Q: Which surface of the target does the binder cover?

A: The target is the omega subunit of DNA-directed RNA polymerase from a Chthoniobacterales bacterium. The binder, an antibody Fv, covers an arginine-rich helix, the following loop and nearby hydrophobic side chains. All structures and binding effects here are computed, not measured.

Q: These are the sequences, each chain numbered sequentially.

Target: MNPMLLEKARETVGNDKILVNLVSRRVRQLNATSRPLVEVEPGMGFIDIALKEIGEGKLSARGRAADSAAAA

Starting design: VH: EVQLVESGGGLVQPGGSLRLSCAASEFIDDVDVMSWVRQAPGKGLEWVSVIQVGDITKYADSVKGRFTISRDNSKNTLYLQMNSLRAEDTGVYYCARHSPSGIEYWGQGTLVTVSS VL: DIQMTQSPSSLSASVGDRVTITCQASQDIDTDLNWYQQKPGKAPKLLIFDATSLLTGVPSRFSASGSGTDFTFTISSLQPEDIATYYCHQTYSLPLTFGQGTRLEIK

Predicted starting complex, target first:
């Protein structure tokens, strides 16, 4: 787990329980072949990808692409 | 515009092999998620295999050990190597590219017939 | 494996009718359910993702609802071009499974 990605994600969400649930849900989605919403660097596992997505504001509260919320 | 064109289908005897190719009109890279989905004649859709970020590959149980998915990003091409083919592998094989919404972009398919 | 059961297997309706297709998952899949349309001789086309969200360009007569195990797909006013087989598809976990399909015909 990348500590810089974790810290950025914690700042973005502001609640560690919400963060854990969002990461868990997003990792399941990535495992089930959802496309990453960020650039992926060598050696990144799904936890780091999810943390980067959260830190970059790519996910909604349900672990989906945030820009889809405009269509709700 | 995403376009996918499958090729390499044909008639083959049980126990034989085929290699399917899928040419993509747009650049393929490490973060792209691509699948093969098949459809037996008159039947429904069956997901077969996926290649995802980091070239991680996964397979339906019915094809594990016999099929290998791969891609060559320099050629914008996805492959499915099919070995030890069986009659139940007969069907149209679709190449598909995933979006954040799901399996969104599909080719028109290539027919594989496994028959004596 | 998550089994997806569609009902009915086939149905015949008139232009202008409301058409409803249901899909039941063998376990809770949250909202990780997509709907596809497949016309004869063509590849499937994604219509609805995330149980309820219409893909851009999909006509508003198409809608869907549900979460958990029970999902519904509706065409509010059937058009001649809606002749197709419709599939639900779970994206919750591998293997990604489809329902058996519902063949829709015009009377």
């Amino acid at each position: 787990m990348n500590p810089m990605l974790l810290e950025k994600a914690r700042e973005t969400v502001g609640n560690d329980k919400i963060l854990v649930n969002l990461v868990s849900r997003r990792v399941r989605q990535l495992n089930a072949t959802s496309r990453p919403l960020v650039e992926v660097e060598p050696g990144m596992g799904f936890i780091d990808i999810a943390l980067k997505e959260i830190g970059e504001g790519k996910l909604s509260a349900r672990g989906r692409a945030a820009d889809s919320a405009a269509a709700a | 515009e995403v376009q996918l064109v499958e090729s390499g289908g044909g008639l083959v005897q049980p126990g034989g092999s085929l290699r399917l190719s899928c040419a993509a009109s747009e650049f393929i890279d490490d973060v792209d998620v691509m699948s093969w989905v098949r459809q037996a004649p008159g039947k429904g859709l069956e997901w077969v295999s996926v290649i995802q970020v980091g070239d991680i590959t996964k397979y339906a149980d019915s094809v594990k050990g016999r099929f290998t998915i791969s891609r060559d990003n320099s050629k914008n091409t996805l492959y499915l190597q099919m070995n030890s083919l069986r009659a139940e592998d007969t069907g149209v094989y679709y190449c598909a590219r995933h979006s954040p919404s799901g399996i969104e972009y599909w080719g028109q398919g290539t027919l594989v017939t496994v028959s004596s | 494996d998550i089994q997806m059961t569609q009902s009915p297997s086939s149905l015949s309706a008139s232009v202008g009718d409301r058409v409803t297709i249901t899909c039941q998952a063998s376990q809770d899949i949250d909202t990780d359910l997509n709907w596809y349309q497949q016309k004869p001789g063509k590849a499937p086309k994604l219509l609805i993702f995330d149980a309820t969200s219409l893909l851009t360009g999909v006509p508003s007569r198409f809608s869907a609802s549900g979460s958990g195990t029970d999902f519904t797909f509706t065409i509010s006013s059937l058009q001649p071009e809606d002749i197709a087989t419709y599939y639900c598809h779970q994206t919750y976990s591998l293997p990604l499974t489809f329902g058996q399909g519902t063949r829709l015909e015009i009377k």

What do heavy-chain Val33Leu and Val53Met do?

A: The predicted effect is negative. Val33 in CDR-H1 rests against target Thr33 and Arg35, and Val53 in CDR-H2 against Pro36, Val40, Phe46 and Ile49. Longer side chains may not fit, but the variant has no reliable pose to show this.

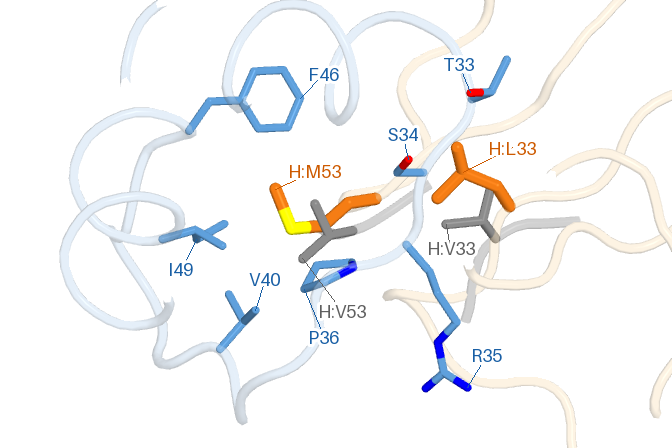
Heavy-chain Val33Leu and Val53Met near target Thr33, Pro36 and Phe46, with old side chains gray, new ones orange and target residues blue. Throughout, dashed lines are the polar contacts of just the one model drawn; the text goes by what most predictions agree on, which may be fewer bonds.

Q: What about heavy-chain Pro100Gly with light-chain Tyr92Phe?

A: Predicted affinity holds steady. In CDR-H3, glycine trades proline's packing on target Leu37 for a backbone hydrogen bond to Ser34. In CDR-L3, Phe92 still lies against target Arg28 but loses the backbone hydrogen bond. The pose shifts, and gains may offset losses.

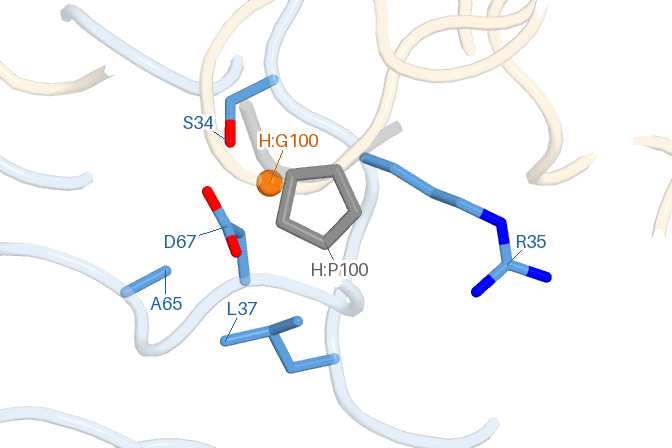
Heavy-chain Pro100Gly near target Ser34 and Leu37.

Q: And heavy-chain Lys58Thr with light-chain Thr31Ser?

A: The modelled interaction is about as strong. Shortening Lys58 in CDR-H2 removes its hydrogen bond to the backbone of target Asn31, which seems dispensable. Neither residue at light-chain 31, in CDR-L1, makes lasting contact.

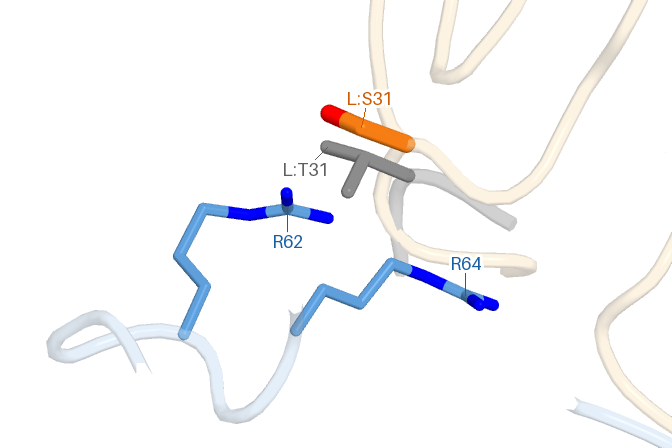
Light-chain Thr31Ser near target Arg62 and Arg64.

Q: How do heavy-chain Val31Ile and light-chain Asp32Tyr fare?

A: They underperform in silico. Val31 in CDR-H1 touches target Val40, while Asp32 in CDR-L1 forms salt bridges with Arg28 and Arg64. No dependable pose emerges, but losing the negative charge is a plausible cause.

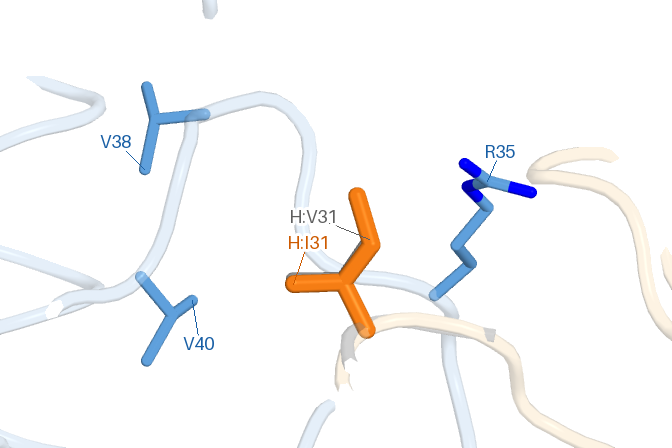
Heavy-chain Val31Ile, laid onto the earlier design's pose, near target Arg35 and Val40.

Q: What follows from light-chain Asp32Thr and Asp50Leu?

A: Predicted affinity decreases sharply. Asp50 in CDR-L2 also pairs with target Arg64, so this candidate strips acids from around a positive patch. That probably explains the loss, though its pose is uncertain.

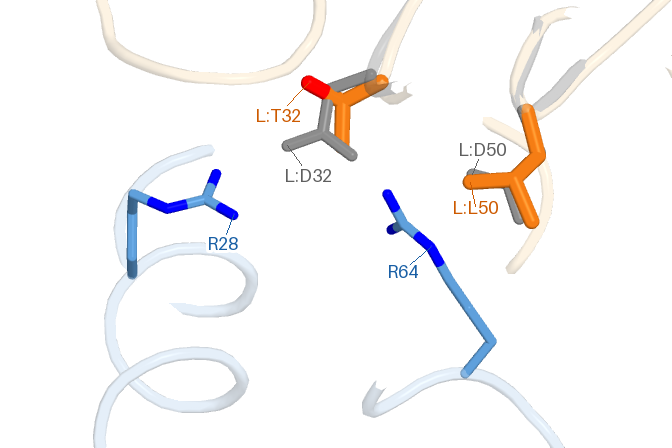
Light-chain Asp32Thr and Asp50Leu, laid onto the earlier design's pose, near target Arg28 and Arg64.

Q: And light-chain Asp32Asn with Leu94Phe?

A: The modelled interaction gets much weaker, with no trustworthy pose. Asparagine keeps aspartate's shape without its charge, suggesting that shape alone is insufficient. However, Leu94 in CDR-L3 grazes target Asn31 and Thr33, and a ring there could also hurt.

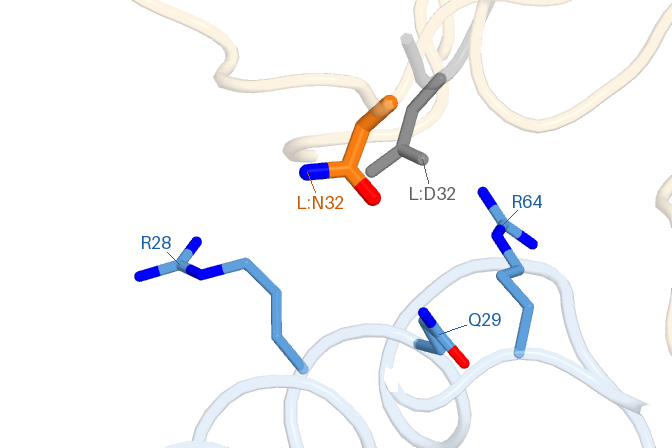
Light-chain Asp32Asn near target Arg28 and Arg64.

Q: What happens with heavy-chain Val31Ile and Lys58Arg?

A: The predicted effect is neutral. Ile31 reaches target Arg35 as well as Val40, while Arg58 only brushes Asn31, without the hydrogen bond. Isoleucine's acceptance here points to light-chain Asp32Tyr as the earlier liability.

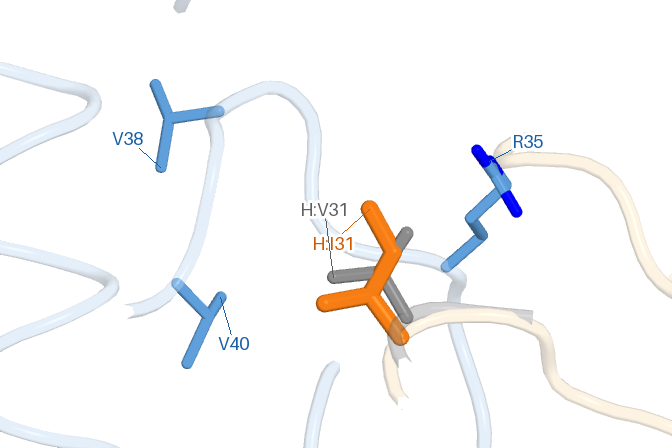
Heavy-chain Val31Ile near target Arg35 and Val40.

Q: How about heavy-chain Val31Trp with Ser99Asn?

A: This candidate outperforms the starting design in silico and becomes the current lead. Tryptophan's broad ring covers target Glu39 as well as Val40. In CDR-H3, Ser99 hardly meets target Arg35, whereas Asn99 forms a backbone-to-backbone hydrogen bond with it. Either substitution could contribute.

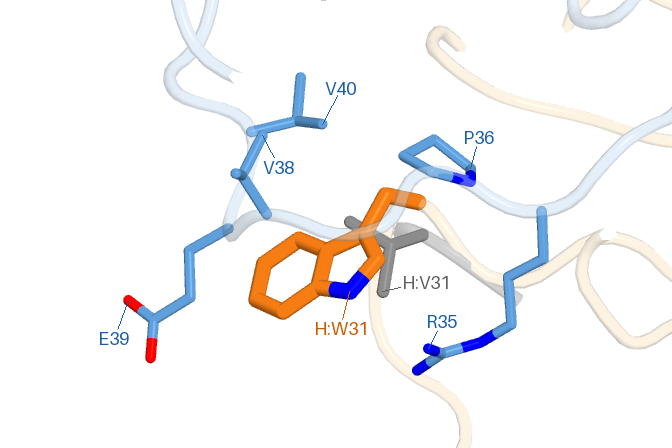
Heavy-chain Val31Trp near target Glu39 and Val40.

Q: What do light-chain Asp30Ser and Leu94Phe do to that lead?

A: The predicted effect is strongly negative. Serine cannot keep the salt bridge from Asp30 in CDR-L1 to target Arg25, and phenylalanine may crowd Thr33, where Leu94 now rests. Without a credible pose, both explanations are tentative.

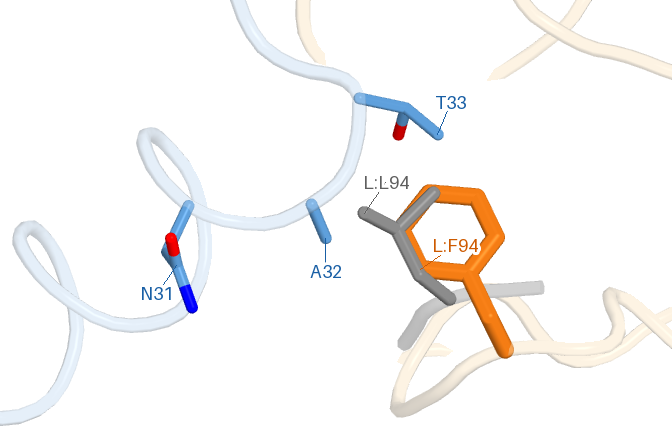
Light-chain Leu94Phe near target Asn31, Ala32 and Thr33.

Q: And light-chain Thr31Gln with Leu55Gln?

A: Predicted affinity increases, and both substitutions join the current lead. Thr31 skims target Arg62 and Arg64, and Gln31 only Arg62. Position 55 in CDR-L2 has no stable contact either way, so the contacts leave this gain unexplained.

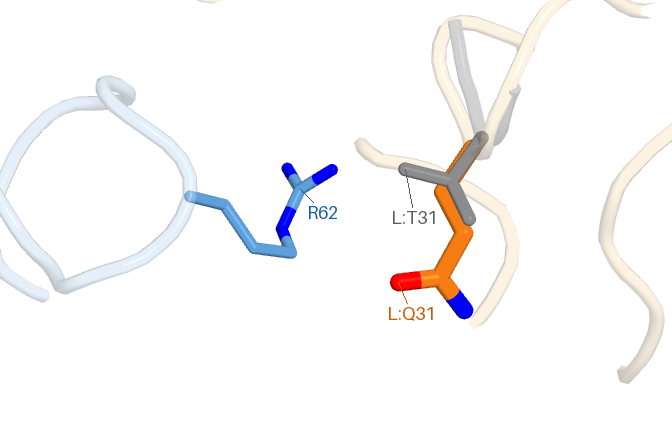
Light-chain Thr31Gln near target Arg62.

Q: Where do light-chain Asp50Thr and Leu94Ala leave things?

A: The modelled interaction gets far weaker. Threonine gives up the salt bridge to target Arg64, and alanine is probably too short to cover Thr33. The pose is unresolved, and either loss could matter.

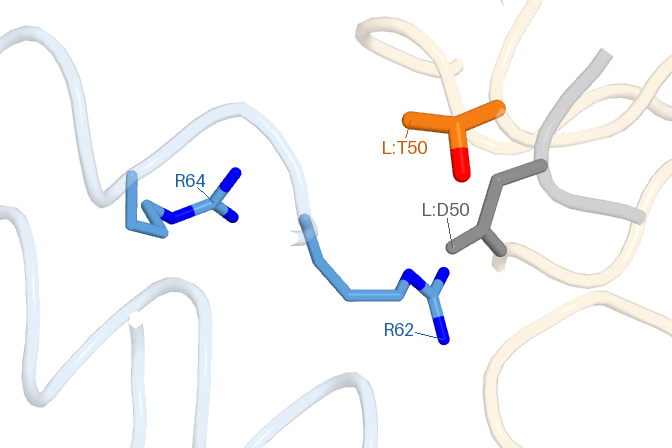
Light-chain Asp50Thr near target Arg62 and Arg64.

Q: What about light-chain Asp30Glu with Leu96Lys?

A: The pair underperforms badly in silico. Glu30 keeps the salt bridge to target Arg25 and exchanges Arg62 for Arg28. In CDR-L3, Leu96 lightly touches target Ala32 and Thr33; Lys96 hydrogen-bonds to both, while heavy-chain His98 loses all contact with Thr33. Burying a positive charge may cost more than those bonds return.

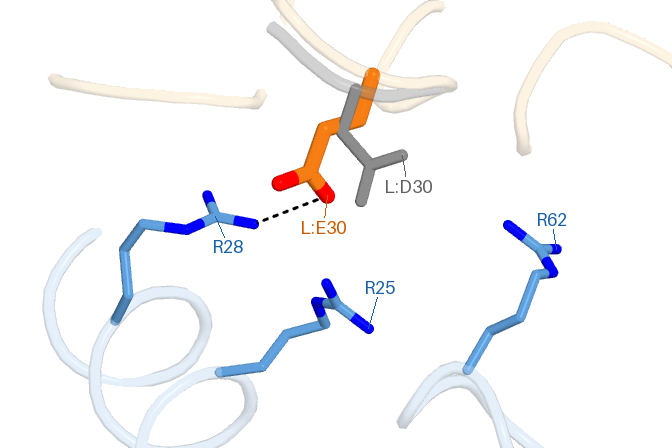
Light-chain Asp30Glu near target Arg25, Arg28 and Arg62.

Q: And heavy-chain Asp32Asn with light-chain Thr91Leu?

A: Predicted affinity decreases. Neutralizing Asp32 in CDR-H1 breaks its salt bridge with target Arg35. Leucine, lacking the hydroxyl of Thr91 in CDR-L3, loses the hydrogen bond to target Arg64. Both arginines lose a polar partner, which likely explains the decline.

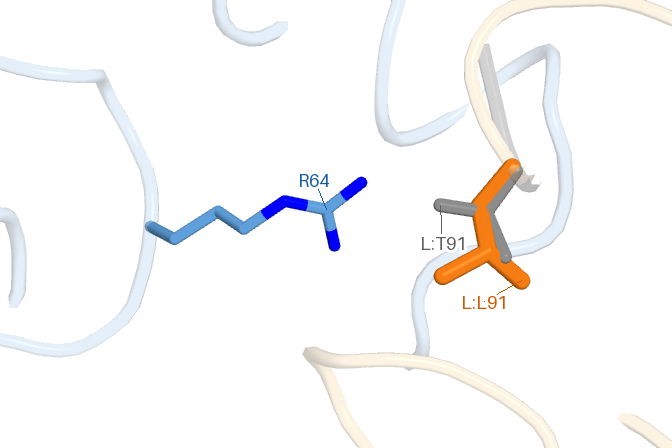
Light-chain Thr91Leu near target Arg64.

Q: How do heavy-chain Val53Tyr and light-chain Asp50Gln compare?

A: Their predicted effect is markedly negative. Tyr53 keeps target Val40 and Ile49 and adds packing and a hydrogen bond to Met44's backbone, but leaves Phe46. Gln50 loses the salt bridge to target Arg64. Light-chain Asp30 picks up that arginine, apparently without making up the loss.

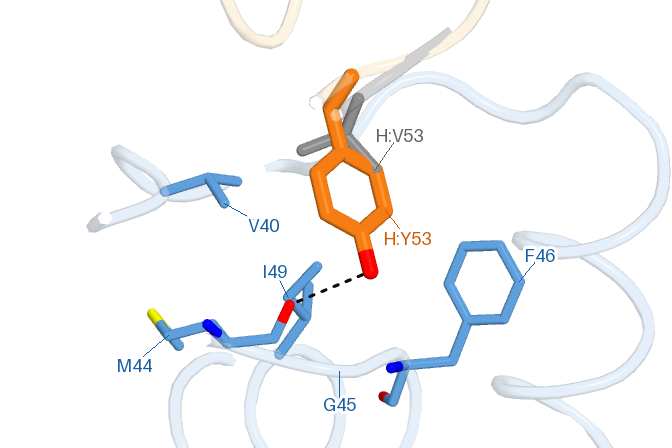
Heavy-chain Val53Tyr near target Val40, Met44, Phe46 and Ile49.

Q: What comes of light-chain Asp30Asn and Leu94Ile?

A: Predicted affinity decreases steeply, and no pose is convincing. Asparagine cannot sustain the salt bridges to target Arg25 and Arg62, while isoleucine branches differently beside Thr33. Even these similar shapes are not tolerated together.

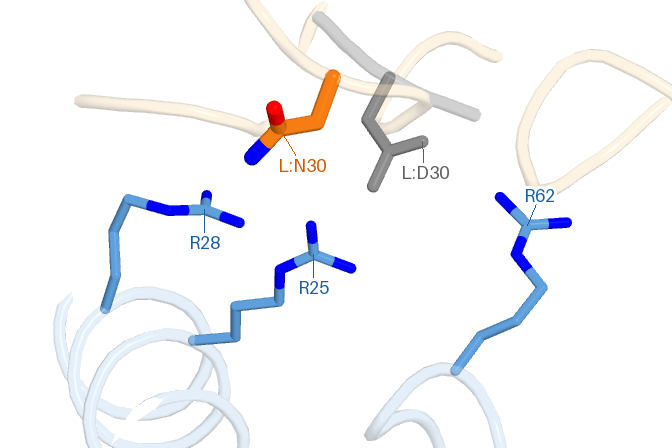
Light-chain Asp30Asn near target Arg25, Arg28 and Arg62.

Q: And heavy-chain Trp31Val with light-chain Thr91Val?

A: The modelled interaction gets weaker. Returning to valine keeps target Val40 but uncovers Glu39. Val91 resembles threonine without the hydroxyl; the hydrogen bond to target Arg64 disappears, as does light-chain Asp50's salt bridge. The cost cannot be assigned to either substitution alone.

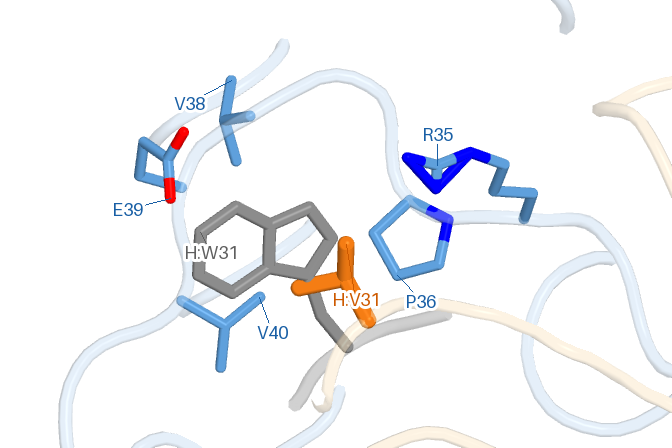
Heavy-chain Trp31Val near target Glu39 and Val40.

Q: What do heavy-chain Pro100Tyr and light-chain Leu96Ile do?

A: The predicted effect is positive, making this the current lead. Pro100 touches target Leu37, with backbone hydrogen bonds to Ser34 and Arg64. Tyr100 keeps Leu37 and Ser34, packs against Arg26, Leu59 and Arg64, and hydrogen-bonds to Gln29. Ile96 settles onto target Thr33, although heavy-chain His98 loses its hydrogen bonds there. Broader packing probably drives the gain, but neither substitution is isolated.

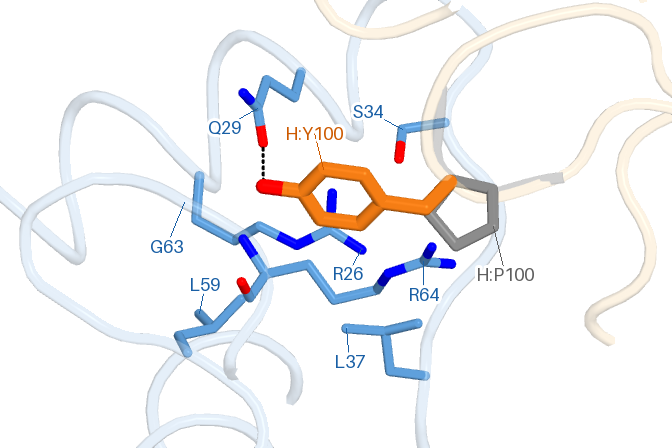
Heavy-chain Pro100Tyr near target Arg26, Gln29, Ser34, Leu37, Leu59 and Arg64.

Q: Which design is best overall?

A: That one, with a confidently modelled interface and far stronger predicted binding than the start. It carries heavy-chain Val31Trp, Ser99Asn and Pro100Tyr, and light-chain Thr31Gln, Leu55Gln and Leu96Ile.

Final design: VH: EVQLVESGGGLVQPGGSLRLSCAASEFIDDWDVMSWVRQAPGKGLEWVSVIQVGDITKYADSVKGRFTISRDNSKNTLYLQMNSLRAEDTGVYYCARHNYSGIEYWGQGTLVTVSS VL: DIQMTQSPSSLSASVGDRVTITCQASQDIDQDLNWYQQKPGKAPKLLIFDATSLQTGVPSRFSASGSGTDFTFTISSLQPEDIATYYCHQTYSLPITFGQGTRLEIK

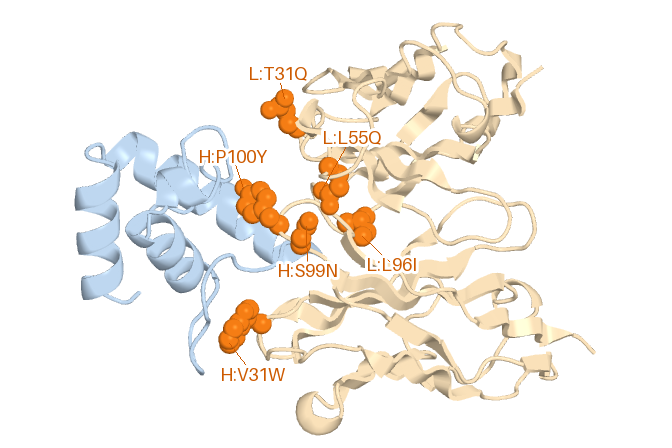
The final complex, with the target pale blue, the binder pale orange and side chains that differ from the start as orange spheres.

Q: What does this target want from a binder?

A: The predictions favor acids facing its arginines: heavy-chain Asp29 and Asp32 at target Arg35, and light-chain Asp32 at Arg28, which light-chain Tyr92 also covers. They favor keeping light-chain Asp30, Asp50 and Thr91 too, although these are not among the final design's main contacts.

Large aromatics appear to suit heavy-chain 31, over target Pro36, Glu39 and Val40, and heavy-chain 100, between Arg26, Leu37, Leu59 and Arg64. Heavy-chain Gln52 and Asn99 bond to the target's backbone. Compact hydrophobic side chains suit the rest: heavy-chain Val53 against target Phe46 and Ile49, and heavy-chain Val33 and Val50 with light-chain Leu94 and Ile96 around target Ala32 and Thr33.

The predictions argue against neutralizing those aspartates, enlarging heavy-chain Val33 or Val53, replacing light-chain Leu94, or putting lysine at light-chain 96. Because substitutions come in pairs, each single-position preference remains an inference.